Mutational analysis of a nanobody designed against a plasmid stabilization protein

The target is a plasmid stabilization protein from Planctomycetia.

Target sequence: MNGRISKRRAAERDLVDVFHYYLSKKTLKTARGFLTQAEATFERLAKMPSLGTRYHLPGRDDVEVRYMPISRFRMYIVFYRPATDGVEILRVIHGARDIESLAGLHPG

Starting nanobody, numbered sequentially along the chain: QVQLVESGGGLVQAGGSLRLSCAASGSLSNVISMGWYRQAPGKQRELVAAINVGDYIYYADSVKGRFTLSRDNAKNTVYLQMNSLKPEDTAVYYCNVGIFGSYWGQGTQVTVSS

None of these binders has been made or assayed; all structures and binding effects are predictions.

In the p.Ser102Ala variant, predicted recognition of the target is better than in the starting design. The starting nanobody has no reliable binding orientation, whereas this one does, with Ala102 in its CDR3 loop grazing target Ile99 and Glu100. So light a contact does not explain the gain. This design becomes the running best.

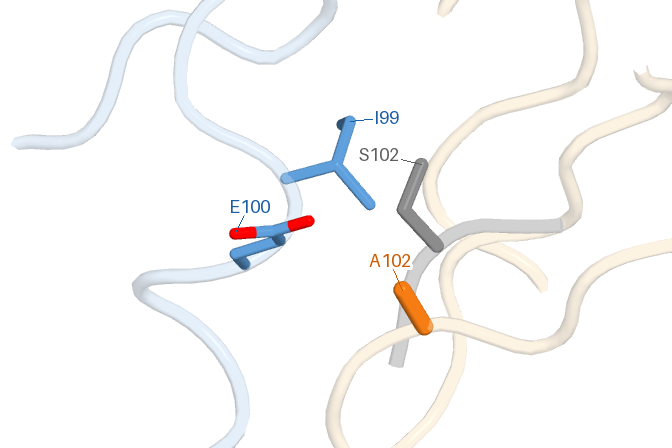
The p.Ser102Ala site with target Ile99 and Glu100, showing the old side chain in gray, the new one in orange and target residues in blue. In every panel, a dashed line is a polar contact in that particular model; the text goes by what most predictions agree on, which may be fewer bonds.

Upon p.Asn30Val/p.Val53Tyr/p.Gly54Tyr/p.Tyr56Ser, the complex is predicted to form far less readily. In the running best, CDR1 Asn30 hydrogen-bonds to the backbone of target Arg54 and His56. In CDR2, Val53 rests on target Tyr67 and Ile77, the Gly54 backbone bonds to target Arg74, and Tyr56 covers target Met75. The variant cannot be placed reliably, and no single mutation can be blamed.

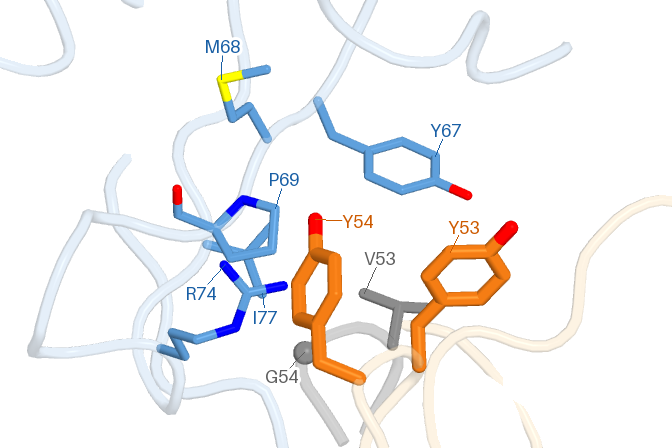
Mutations p.Val53Tyr/p.Gly54Tyr, overlaid on the earlier pose, with target Tyr67, Met68, Pro69, Arg74 and Ile77.

Following p.Val53Phe/p.Gly54Ser/p.Phe100Gly/p.Gly101Pro, the binder is expected to bind more strongly. Binder Phe53 keeps valine's contacts and adds target Met68 and Pro69, while Ser54 preserves the backbone bond to target Arg74. Binder position 100 gives up its packing against target Tyr55 through Pro58, and Pro101 makes no lasting contact. Binder Arg45 also loses a salt bridge to target Glu100. Fuller coverage of the hydrophobic patch by Phe53 may offset these losses, and all four mutations are carried forward.

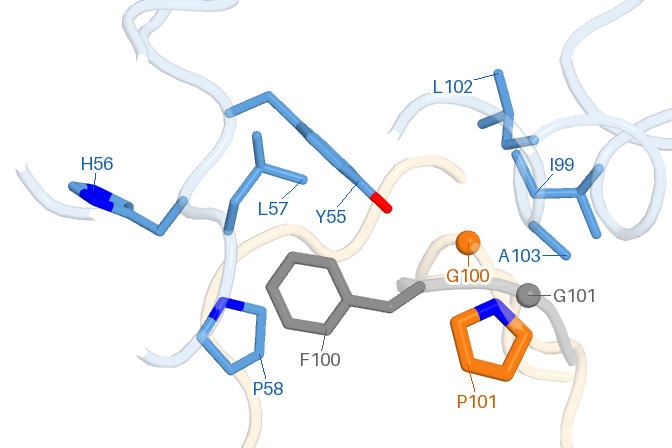
Mutations p.Phe100Gly/p.Gly101Pro with target Tyr55 through Pro58, Ile99, Leu102 and Ala103.

If the running best is edited by p.Asn52Glu, it is predicted to bind far less strongly. CDR2 Asn52 hydrogen-bonds to the backbone of target Arg74, and with glutamate no dependable complex emerges. A longer, charged side chain with no hydrogen-bond donor probably cannot replace the amide. The mutation is dropped.

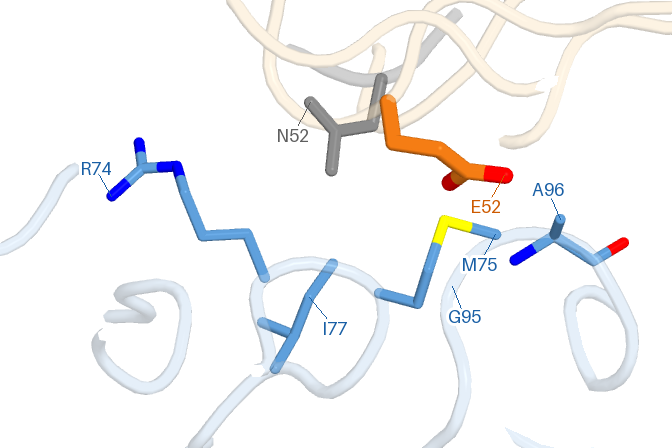
The p.Asn52Glu site with target Arg74, Met75, Ile77, Gly95 and Ala96.

In the p.Ile99Arg variant, modelled recognition of the target is better. This CDR3 position bonds to target Tyr55 through its own backbone with either side chain, so the contacts leave the improvement unexplained. Arg99 joins the running best.

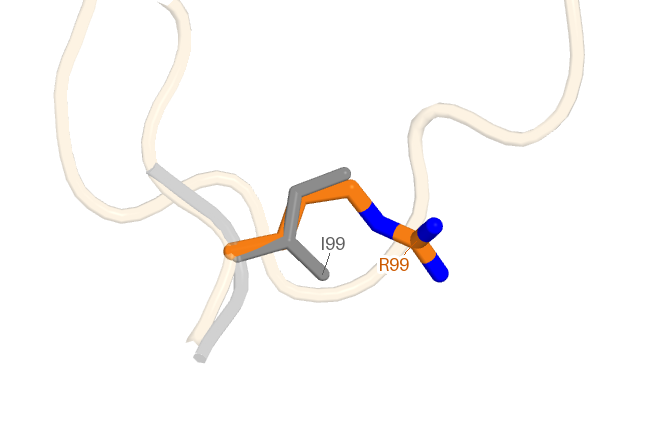
The p.Ile99Arg site, with no target residue near enough to be drawn.

Upon p.Phe53Val, the complex is expected to form far less readily. Valine retains target Tyr67 but no longer reaches Met68, Pro69 or Ile77. Binder Asn52, Ser54 and Tyr58 also lose interactions with target Met75, Arg74 and Arg97, respectively, suggesting that the ring both fills the patch and seats the rest of CDR2. Phe53 is kept.

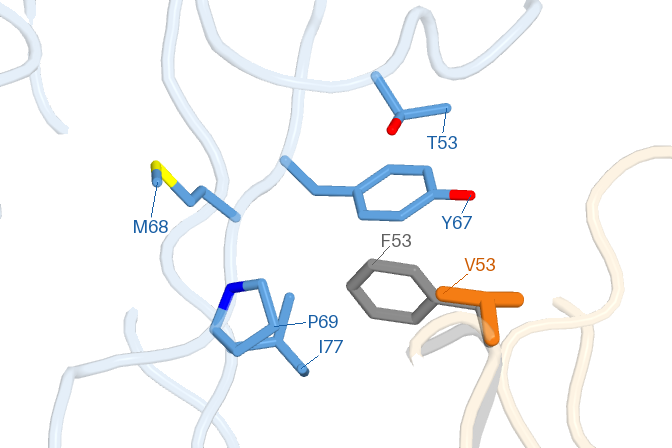
The p.Phe53Val site with target Thr53, Tyr67, Met68, Pro69 and Ile77.

Following p.Ser29Glu, predicted binding is about as strong as before. CDR1 Ser29 has no persistent partner, and glutamate only brushes target His56, consistent with a position at the rim of the interface. The running best is unchanged.

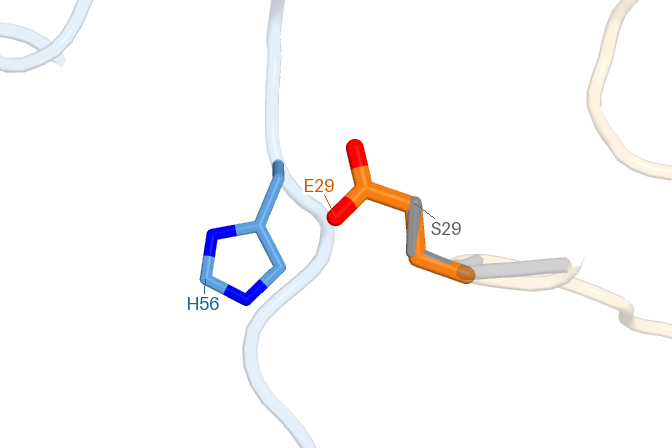
The p.Ser29Glu site with target His56.

If edited by p.Asn30Ile/p.Phe53Trp/p.Ser54Glu/p.Arg99Ser, the binder is expected to bind far less strongly. Binder Trp53 covers the same residues as phenylalanine, and Glu54 exchanges hydrogen bonds to target Arg74 for a salt bridge. However, binder positions 30, 58 and 99 lose their hydrogen bonds to target His56, Arg97 and Tyr55, respectively. The new charge pair apparently cannot make up for these losses, and none of the mutations is retained.

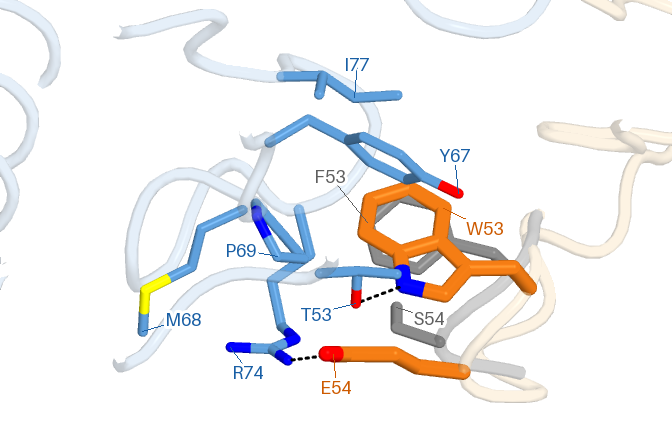
Mutations p.Phe53Trp/p.Ser54Glu with target Tyr67, Met68, Pro69, Arg74 and Ile77.

In the p.Ala102Ser variant, predicted recognition is essentially intact. Either small side chain lies against target Glu100, so the earlier advantage of alanine seems to depend on the surrounding sequence. The running best keeps Ala102.

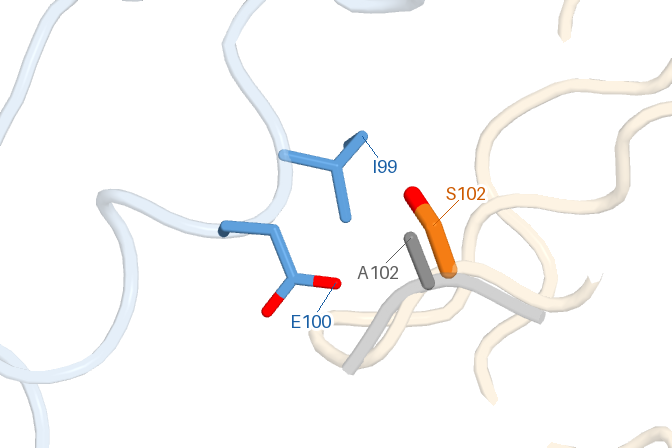
The p.Ala102Ser site with target Ile99 and Glu100.

Upon p.Asn30Asp/p.Ser33Asp/p.Tyr58Phe/p.Gly100Asn, the modelled complex forms far less readily. In the running best, Asn30 and Ser33 bond to the backbone of target His56 and Gly95, Tyr58 bonds to target Arg97, and Gly100 makes only glancing contacts. Placing carboxylates near the target backbone and removing the tyrosine hydroxyl could disrupt these bonds, but the variant has no trustworthy pose in which to check this. It is discarded.

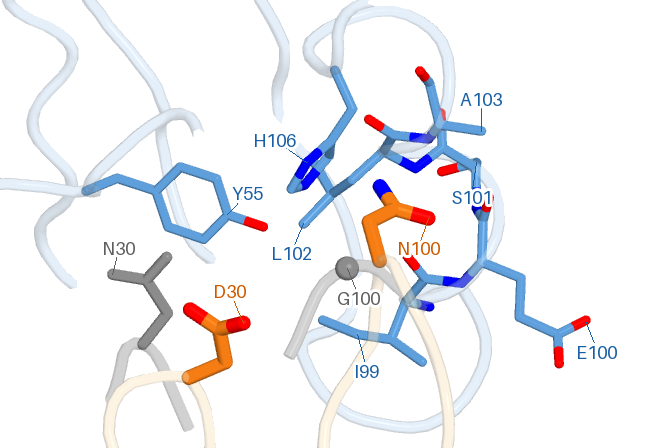
Mutations p.Asn30Asp/p.Gly100Asn, overlaid on the earlier pose, with target Tyr55, Ile99 through Ala103 and His106.

Following p.Asn52Trp/p.Tyr58Thr, the binder is predicted to bind far more weakly. Both original CDR2 residues touch target Met75 and supply a hydrogen bond, and the variant has no well-defined orientation. Tryptophan may be too bulky for its site, or threonine too short to reach target Arg97. The running best stands.

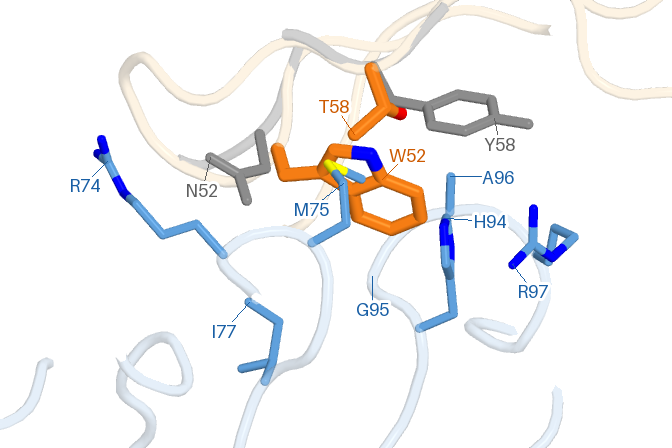
Mutations p.Asn52Trp/p.Tyr58Thr, overlaid on the earlier pose, with target Arg74, Met75, Ile77 and His94 through Arg97.

If edited by p.Ser29Glu/p.Gly100Phe, the binder is expected to bind far more strongly. Where glycine only skims the surface, binder Phe100 nestles against target Glu100, Leu102, Ala103 and His106, a different patch from the one it occupies in the first design. The backbone of binder Ala102 gains a bond to target Glu100, while that of Arg99 loses its bond to target Tyr55. Because p.Ser29Glu alone is neutral in the same background, the ring probably supplies the gain. Both mutations enter the running best.

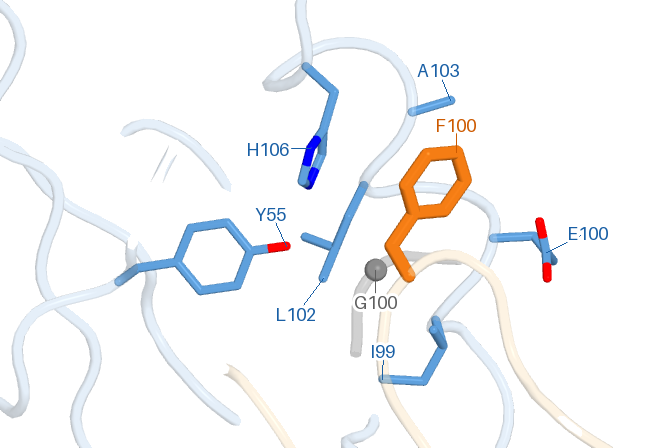
The p.Gly100Phe site with target Tyr55, Ile99, Glu100, Leu102, Ala103 and His106.

In the p.Ala50Trp variant, computed recognition is poorer. CDR2 Ala50 lightly touches target Met75 and Ala96, whereas tryptophan presses on both and on His94 and Gly95. In exchange, the binder framework loses the Tyr37 hydrogen bond to the backbone of target Ala96 and the Leu47 contacts with target Ala96 and Arg97. The indole may wedge the framework away, and Ala50 is retained.

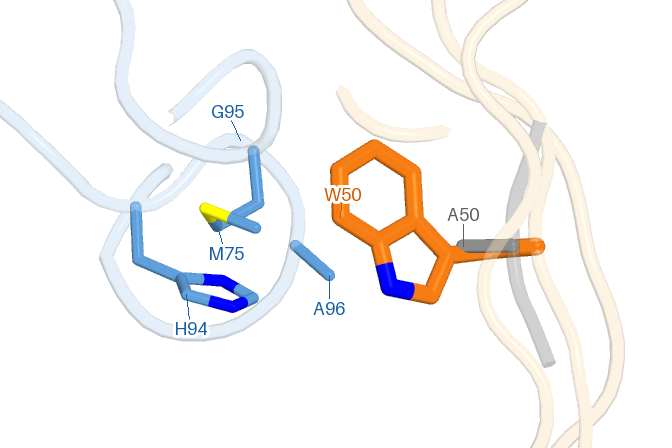
The p.Ala50Trp site with target Met75, His94, Gly95 and Ala96.

Upon p.Ser33His/p.Asn52Asp, the complex is predicted to form far less readily. Binder His33 preserves the bond to the backbone of target Gly95 and adds contact with Ala96, but Asp52 loses both the bond to target Arg74 and the packing against Met75. This points to position 52, although the pair does not isolate it. Neither mutation is kept.

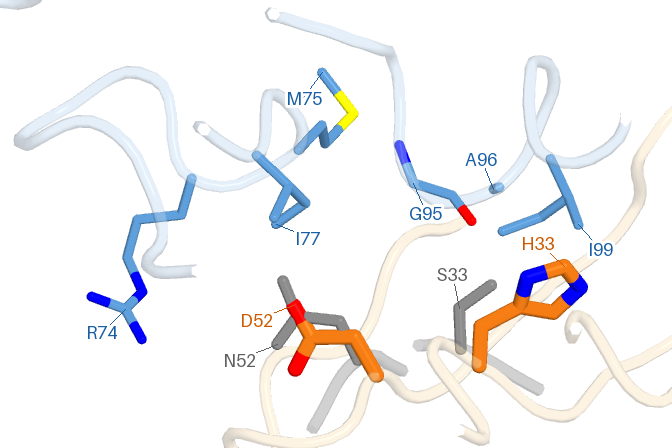
Mutations p.Ser33His/p.Asn52Asp with target Arg74, Met75, Gly95 and Ala96.

Following p.Phe53Val, now in the binder carrying Phe100, modelled binding is weaker. Valine again holds only target Tyr67. The penalty is smaller than before and no other contacts are lost, perhaps because CDR3 now helps anchor the complex. Phe53 stays.

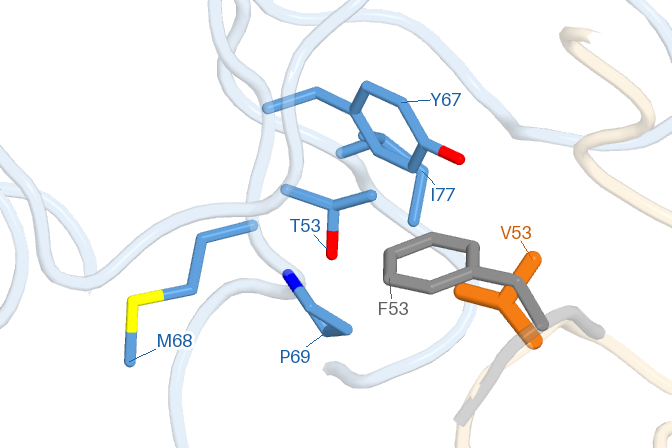
The p.Phe53Val site with target Thr53, Tyr67, Met68, Pro69 and Ile77.

If edited by p.Glu29Ser/p.Met34Arg/p.Phe53Val/p.Ser54Gly, the binder is predicted to bind less strongly. Binder Val53 reaches target Tyr67 and Pro69 but not Met68 or Ile77, Gly54 lacks serine's bond to target Arg74, and Ala102 loses its bond to target Glu100. Binder Ser29 and Arg34 make no sustained target contact, so the CDR2 mutations are the likelier cause. The design is not adopted.

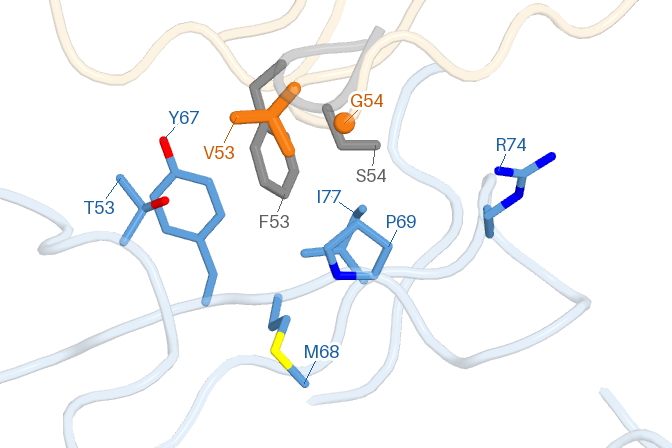
Mutations p.Phe53Val/p.Ser54Gly with target Tyr67, Met68, Pro69, Arg74 and Ile77.

The best design overall is the twelfth, which differs from the start by p.Ser29Glu/p.Val53Phe/p.Gly54Ser/p.Ile99Arg/p.Gly101Pro/p.Ser102Ala. It is predicted to bind far better than the starting nanobody, through a confidently modelled interface.

Final sequence: QVQLVESGGGLVQAGGSLRLSCAASGSLENVISMGWYRQAPGKQRELVAAINFSDYIYYADSVKGRFTLSRDNAKNTVYLQMNSLKPEDTAVYYCNVGRFPAYWGQGTQVTVSS

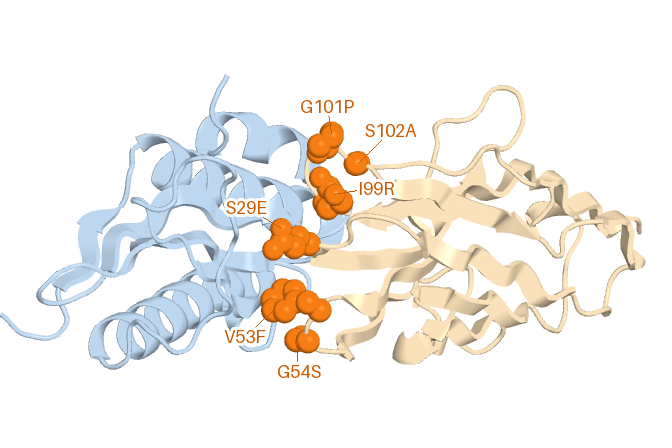
The final complex, with the target in pale blue, the binder in pale orange and side chains that differ from the start as orange spheres.

Against this target, the predictions favor two aromatic anchors on the binder: Phe53 on the hydrophobic patch of target Tyr67, Met68, Pro69 and Ile77, and Phe100 against target Glu100, Leu102, Ala103 and His106. Around them, they favor neutral hydrogen-bonding side chains, with binder Asn30, Ser33 and Asn52 engaging the target backbone, and Ser54 and Tyr58 engaging target Arg74 and Arg97. Of these five, only Asn52 is examined on its own. Binder position 50 is best kept small, leaving framework Tyr37 and Leu47 in contact, while position 29 accepts serine or glutamate and position 102, in a later background, alanine or serine. The predictions disfavor shrinking either anchor, adding bulk at position 50, and replacing Asn52 with an acidic or large side chain.